The starting design is an 81-residue minibinder against tRNA pseudouridine synthase B from an unclassified Candidatus Omnitrophota bacterium.

Target: MISEQPTPVTTWPSDHVAQAPAHSATRPPGHVEGLLLVDKPRGMTSHDVVALVRRKLGITRIGHTGTLDPMAEGLLILLIGRATAHQQAFQGHDKSYEAVVSLGVQTDTGDADGRPVRRAPVPPFDRAHVARLLSSMEGQQTQTPPAYSAVKVRGRPAYWWARREQPVTLSARSVHIARLTLMDCAPQALTVHATCSAGTYIRALAETIAERLGTVGHLTSLRRTRIDAWSLDAAKSLSWIRAASSNEIIQELRATSHH

Starting design: DDDEEEIIEEDDTGSMRMRSRGKVFDVLKFPGPSEKEDIVQIMQKDEKGNLKVYPFVIPRMSKKKAVERIRKKVRRIARSQ

The two are predicted to dock like this:
């Protein structure tokens, strides 16, 4: 699941050691606010990253603008302090990803964390054919929710629905694929770049790409490289965050100037 | 049109893909909160792309017995449509 909420915008005043005493800002810790761009490593939850930054800053009011699953990596934007109040104002931001689609095997989750549930031969393909196919998938699309998302239907755990034997329908979603391009081909894997609207299921996109090639497939790697105007290139690694002081992290907070 | 359930693919846990009456069902089986139960979700894409999920709980049992119980459930769902 790759959807996320918009980023709030807050101007962050600058405090400088070399400046006049009037600029030495005696701002209480509860007024620290802004955006922290983090490069989330694979294997951690988005919540784990939030918890780390809470500990580093001594601030409990920290949220994020869009969840990355543990298997995913890349750009996670944290909302610090009062910036969390603007979380919903940024609904609907486009995101960019680099994704690897493994061909020939479908899994029960739509990704490499799942178990194989279907195999199909991978037909021969060439780069030009794949590129044209991906281009034809740009634009308005209707996505069926991925099978794995059914586990958390309507805010209830899967067991809740299963014990009641209550059928549930997950509606197909309208999404917009602004760009879908081929980055690399391997015999049974494709690396693609995708720019898409909020709420797009990249696992479902991976399955559809494989189906259009005449086979089955699943997502094995996912890296978010951009949220709206914010780039992964500007993000801080987790190792940097662990080593940095509270003041160093505060100095890296961004005010969004793209209002 | 096929009235018998055909297992297209299956793994060691009983998760699988089935065909019944021309319709394709994906089945996920995973442990429940209790060590004595598994959760099963039979899933089907409709003509509009929506995902229908038919969840239920089964006692933990051998893979062969679990598959047999799931096959009967898929048959019932397919016939009801």
């Amino acid at each position: 699941m790759i959807s996320e909420q918009p980023t709030p915008v807050t101007t962050w005043p600058s405090d400088h050691v070399a400046q006049a005493p009037a600029h030495s800002a005696t701002r209480p810790p509860g007024h620290v606010e802004g955006l922290l761009l983090v490069d989330k490593p694979r294997g951690m939850t988005s919540h784990d990253v939030v918890a780390l930054v809470r500990r580093k800053l001594g601030i409990t009011r920290i949220g994020h603008t869009g969840t990355l699953d543990p298997m995913a990596e890349g750009l996670l934007i944290l909302l610090i302090g009062r910036a969390t109040a603007h979380q919903q104002a940024f609904q609907g931001h486009d995101k960019s990803y680099e994704a690897v689609v493994s061909l020939g095997v479908q899994t029960d989750t739509g990704d490499a964390d799942g178990r194989p549930v279907r195999r199909a031969p991978v037909p021969p393909f060439d780069r030009a054919h794949v590129a044209r196919l991906l281009s034809s998938m740009e634009g308005q699309q209707t996505q069926t929710p991925p099978a794995y998302s059914a586990v958390k239907v309507r805010g209830r755990p899967a067991y809740w629905w299963a014990r009641r034997e209550q059928p549930v329908t997950l509606s197909a979603r309208s999404v917009h694929i602004a760009r879908l391009t081929l980055m690399d081909c391997a015999p049974q894997a494709l690396t693609v770049h995708a720019t898409c609207s909020a709420g797009t299921y990249i696992r479902a996109l991976a399955e559809t790409i494989a189906e259009r090639l005449g086979t089955v497939g699943h997502l094995t790697s996912l890296r978010r490289t951009r949220i709206d105007a914010w780039s992964l290139d500007a993000a801080k690694s987790l190792s940097w965050i662990r080593a940095a002081s509270s003041n160093e992290i505060i100095q890296e907070l961004r005010a969004t100037s793209h209002h | 049109d096929d009235d018998e359930e055909e297992i297209i693919e299956e793994d060691d846990t009983g998760s699988m893909r089935m065909r019944s009456r021309g319709k394709v069902f994906d089945v996920l089986k995973f442990p429940g909160p209790s060590e004595k139960e598994d959760i099963v979700q039979i899933m089907q894409k409709d003509e509009k792309g929506n995902l229908k999920v038919y969840p239920f709980v089964i006692p933990r049992m051998s893979k062969k017995k679990a598959v047999e119980r799931i096959r009967k459930k898929v048959r019932r769902i397919a016939r009801s449509q």

The binder's fifth strand pairs with the target's backbone at V168 and L170. Its fourth and fifth strands also cover the target helix carrying Y159 and A162, while its first lies near the target's R115 and V117. All structures and outcomes here are computed, with no affinity measurements behind them. Each mutant makes replacements in the binder and is compared with the baseline, the best design so far.

All told, the I8D/Y54F mutant is predicted to bind about as well as the starting design. Position 8 has no steady target contact before or after. F54 rests on the target's P167 as tyrosine did, suggesting the hydroxyl is dispensable.

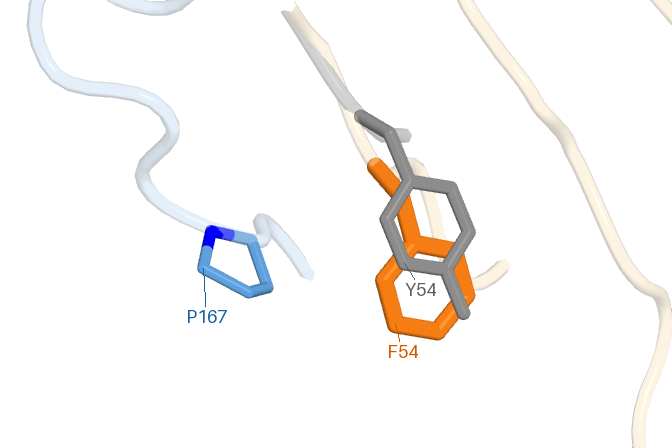
Y54F beside the target's P167, with the old side chain gray, the new one orange and target residues blue. The close-ups each come from a single predicted structure, whose polar contacts are dashed; a bond that most other predictions lack is treated as absent in the text.

Under I39Y/Q41D, the predicted interface becomes far weaker. The mutant has no reliable placement, so its contacts are unknown. I39 lay against the target's Y159 and A162, and Q41 grazed A150, V151 and A158. A bulky ring or a negative charge may fit this nonpolar patch poorly.

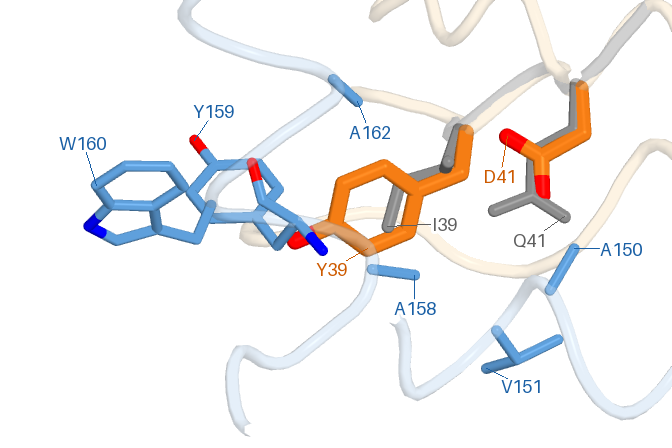
I39Y/Q41D overlaid on the earlier pose, with target residues including A150, Y159 and A162.

For K52I/F56V, the model expects binding to hold. I52 only brushes the target's V168 and T169, as lysine did. V56 gives up the ring's contact with the target's E165, and the binder's K73 loses its salt bridge there, so neither looks essential.

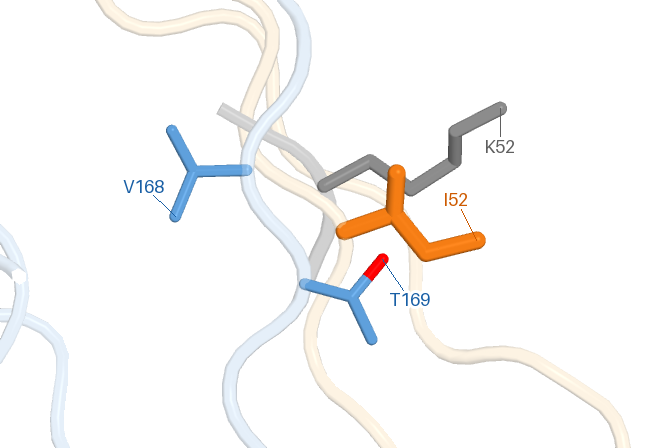
K52I beside the target's V168 and T169.

The I8V/V24T mutant brings no real gain or loss in predicted binding. Neither position steadily touches the target. A salt bridge appears between the binder's E9 and the target's R118, without evident benefit.

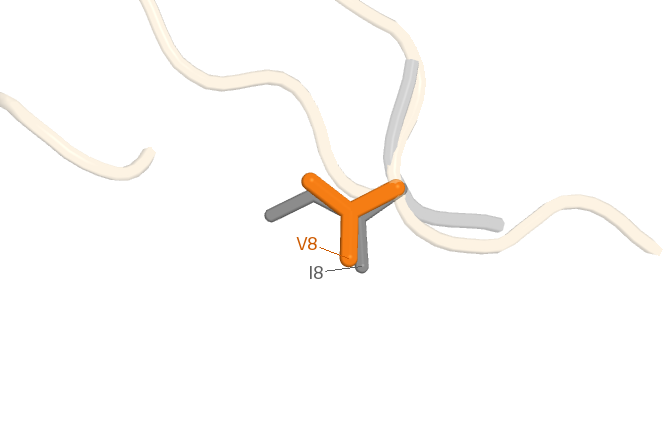
I8V, with the old binder overlaid on the new pose and no target residue close enough to draw.

All told, the S15D/P55A mutant is predicted to bind more weakly. P55 nestled against the target's W161, A162 and Q166, but alanine reaches only A162. D15, replacing a serine that skimmed the target's V117, pairs with R115 but also approaches the like-charged D108. Lost packing or repulsion could be responsible.

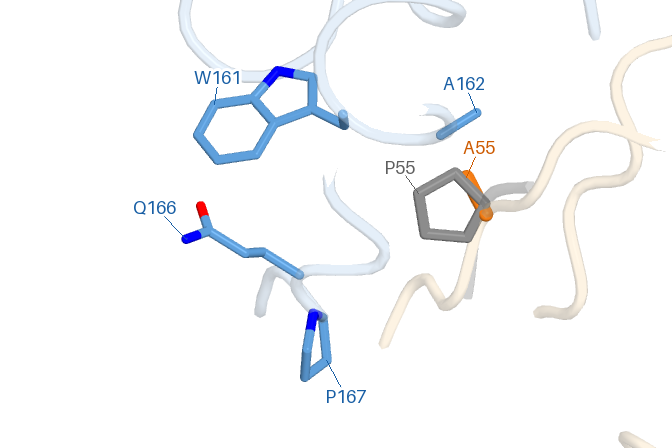
P55A with the target's W161, A162, Q166 and P167.

Under P55V/K73L, the modelled interface becomes much weaker, with no dependable pose. The replacements remove the proline beside the target's W161 and the lysine that paired with E165. That salt bridge was lost harmlessly before, so suspicion leans toward P55V, although K73L could disturb the binder's helix.

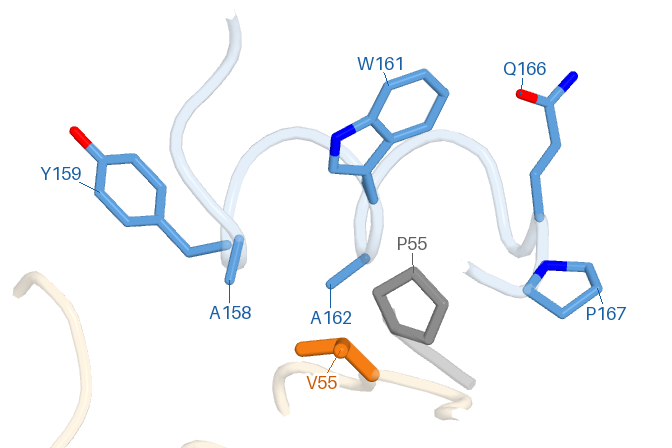
P55V with target residues including W161, A162 and Q166.

For Q41L/K52H, the model expects binding to rise, and this mutant becomes the baseline. Both old side chains only skimmed the target. L41 now packs against the target's A150 and A158, a natural match for leucine, while H52 touches and hydrogen-bonds to T169. Either may contribute. The binder's E9 again pairs with the target's R118.

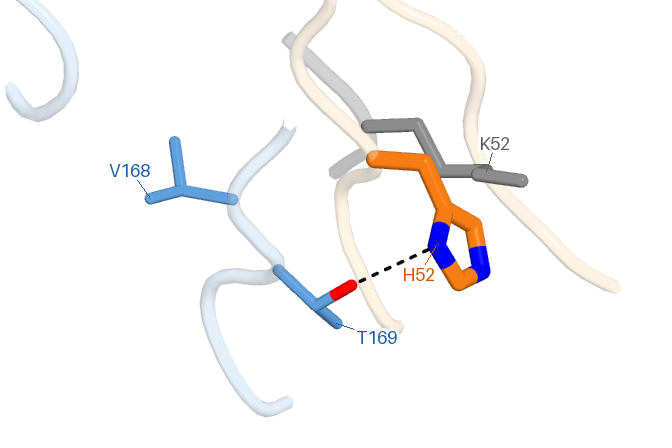
K52H beside the target's V168 and T169.

The L28F/N50Y mutant is one to drop, with far weaker predicted binding. F28 reaches the target's V117, where leucine only grazed D108. Y50 lies on the target's T169 and S171 but lacks asparagine's hydrogen bond to the A172 backbone, and the neighboring G49 loses its bond to the target's T144. Those losses plausibly outweigh the added packing.

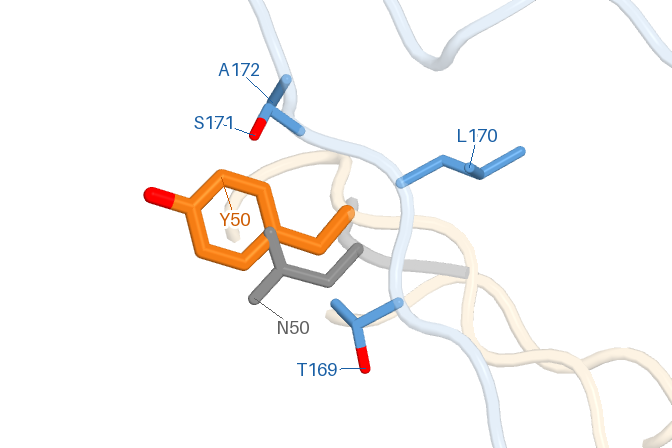
N50Y along the target's T169, L170, S171 and A172.

All told, the G49M/F56K mutant is expected to bind much like the baseline. M49 keeps the backbone hydrogen bond to the target's T144 and adds contact with T142. K56 leaves the target's E165, as does the binder's K73, again at no apparent net cost.

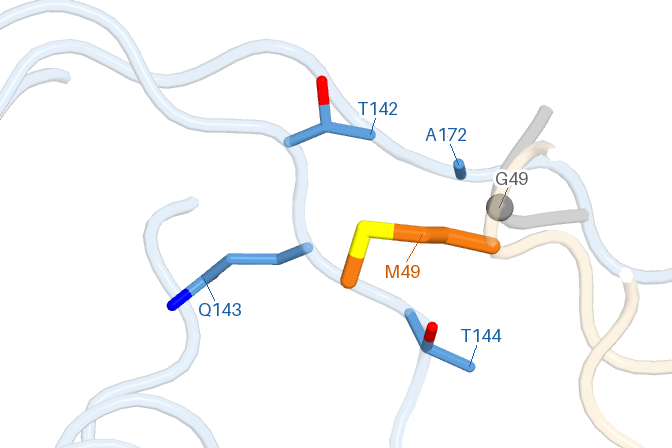
G49M with the target's T142, Q143, T144 and A172.

Under P31I/P55N, the predicted interface becomes weaker. Position 31 makes no steady target contact either way. N55, like alanine earlier, keeps the target's A162 but loses W161 and Q166, suggesting that proline's compact ring fits best here.

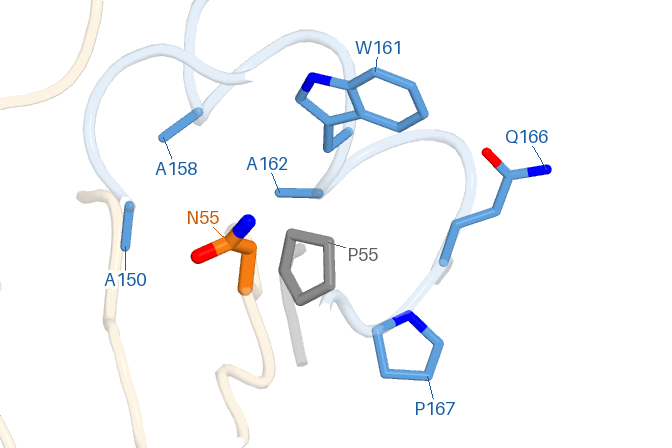
P55N with target residues including W161, A162 and Q166.

For E9L/G49N, the model expects binding to fall. N49 preserves the backbone bond to the target's T144, whereas L9 forfeits glutamate's salt bridge and packing with R118. That loss is a possible cause, though gaining the bridge did not visibly help earlier.

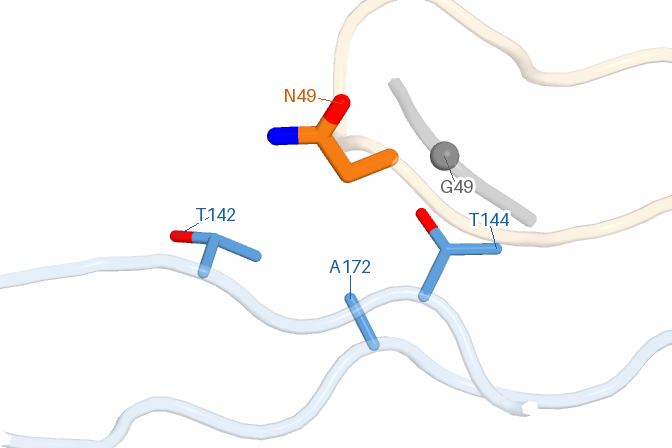
G49N with the target's T142, T144 and A172.

The D11W/F30R mutant is a keeper, predicted to bind better, and becomes the baseline. D11 sat on the target's V117 near the like-charged D108, while W11 packs against R118. R30 forms a salt bridge with that same D108, where phenylalanine only brushed V151 and A158. Trading repulsion for attraction probably helps, although the two replacements cannot be separated.

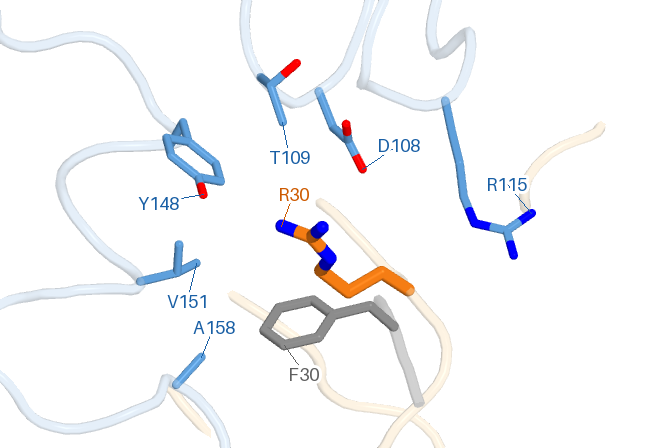
F30R with target residues including D108, R115 and Y148.

All told, the N50L/L51E mutant is predicted to bind far more weakly. L50 cannot hydrogen-bond to the target's A172 as asparagine did. E51 keeps the backbone pairing with the target's L170 but no longer packs against it, and brings charge to a site that seems to suit leucine. The binder's K45 and G49 also lose hold of the target's T144.

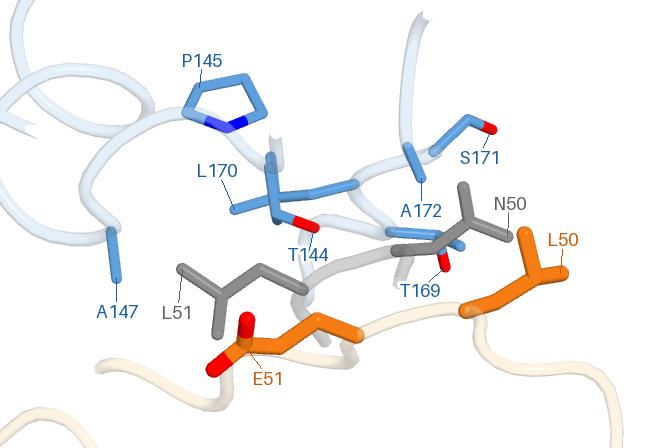
N50L/L51E with target residues including T144, L170 and A172.

Under T13N/V53I, the predicted interface becomes stronger, making this the new baseline. N13 hydrogen-bonds to the backbone of the target's P116, which threonine hardly touched. I53 retains the strand pairing with the target's V168 and shifts its packing from A150 to L170. The new bond and the longer hydrophobic side chain are both plausible contributors.

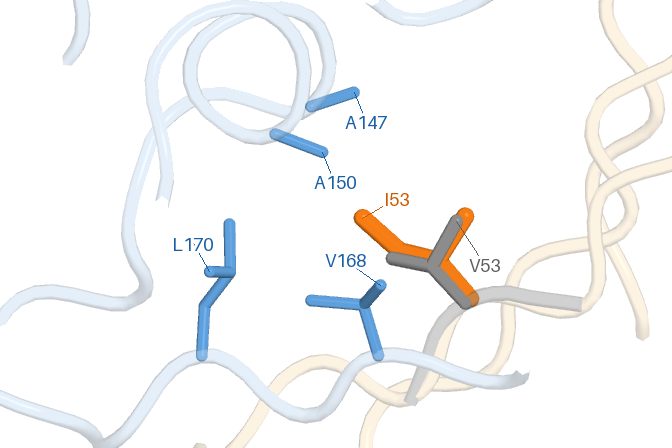
V53I with the target's A147, A150, V168 and L170.

For N50R/F56V, the model expects binding to fall. R50 touches the target's T169 but loses S171 and the hydrogen bond to A172. V56 still meets the target's E165, and this replacement was tolerated in an earlier mutant, so N50R is the likelier cause.

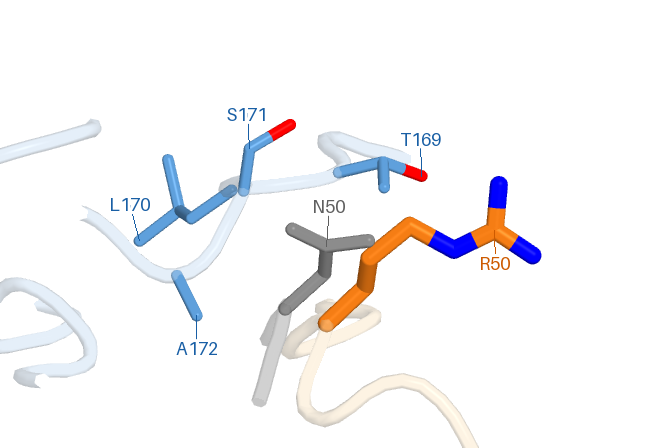
N50R along the target's T169, L170, S171 and A172.

The P33G/Y54E mutant is a discard, predicted to bind far worse and lacking a trustworthy pose. P33 rested on the target's Y159, and Y54 on P167. Glycine may loosen the binder's loop, while glutamate lacks the aromatic face that tyrosine and phenylalanine both offered.

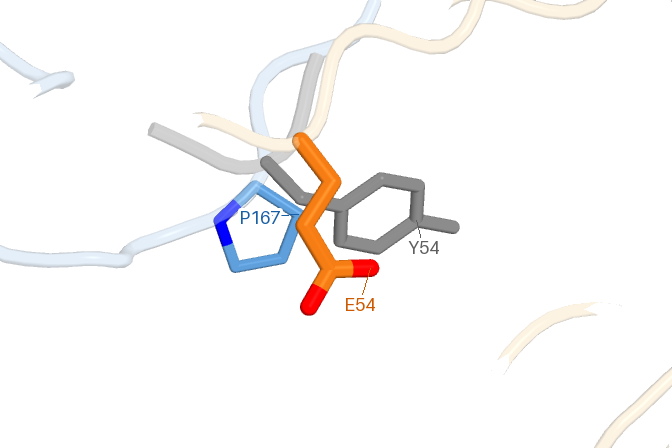
Y54E beside the target's P167.

All told, the D12W/R30V mutant is expected to bind more weakly. W12 keeps the backbone pairing with the target's V117 and packs along P116 and R119, but loses aspartate's salt bridge to R119. V30 gives up arginine's salt bridge to the target's D108 and its hydrogen bond and packing with Y148. Nonpolar contact seems a poor substitute for these charge pairs.

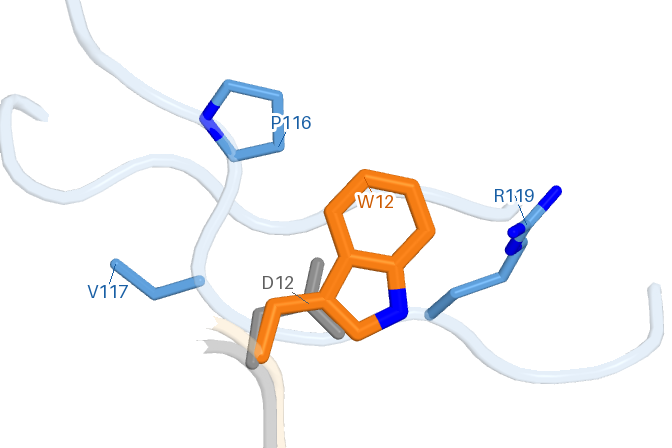
D12W with the target's P116, V117 and R119.

Under N50M/L51K, the modelled interface becomes far weaker. M50 spreads along the target's T169, L170 and S171 but loses the A172 hydrogen bond. K51 hydrogen-bonds to the target's T144 and P145 backbone, yet gives up leucine's contact with A147. The binder's K45 and G49 again detach from T144, suggesting that this end of the strand is unsettled.

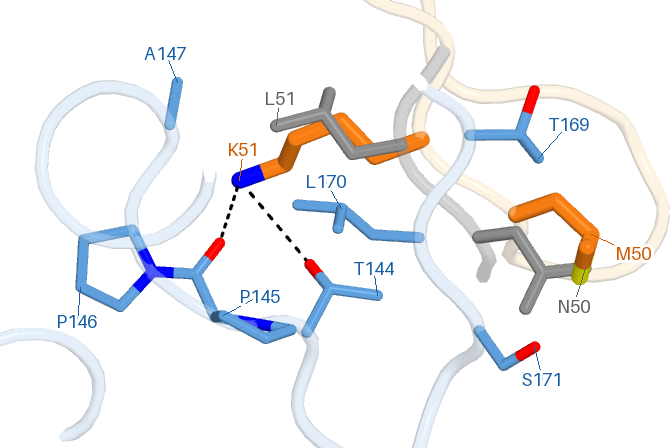
N50M/L51K with target residues including T144, P145, A147 and L170.

The best design carries D11W/T13N/F30R/Q41L/K52H/V53I. It has a confidently modelled interface and is predicted to bind far better than the start.

Final design: DDDEEEIIEEWDNGSMRMRSRGKVFDVLKRPGPSEKEDIVLIMQKDEKGNLHIYPFVIPRMSKKKAVERIRKKVRRIARSQ

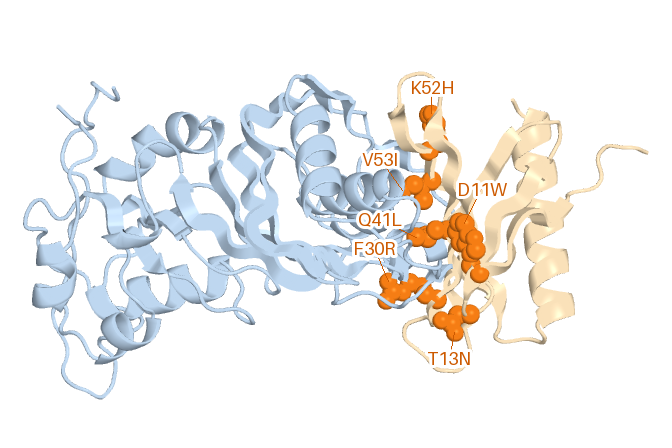
The final complex, with the target pale blue, the binder pale orange and side chains that differ from the start as orange spheres.

The predictions favor a binder whose fifth strand pairs with the target's V168 and L170. Along that strand, they favor asparagine at 50 to bond with the target's A172, hydrophobic L51 and I53 against L170, histidine at 52 for T169, an aromatic ring at 54 over P167, and proline at 55 against W161. The binder's P33 and I39 cover the target's Y159. Leucine at 41 also comes with a predicted gain, though its contacts fade in the final model.

At the other patch, the predictions favor complementary charges: the binder's E9, D12 and R30 opposite the target's R118, R119 and D108. W11 adds packing on R118, and N13 a bond to the P116 backbone.

Binder positions 8, 24 and 56 look tolerant. The models argue against replacing N50 or P55, putting charge at 51 or acid at 41 or 54, and placing acidic side chains near the target's D108. Because replacements come in pairs, these preferences are inferences, best supported at 50 and 55, where every alternative tried accompanies weaker predicted binding.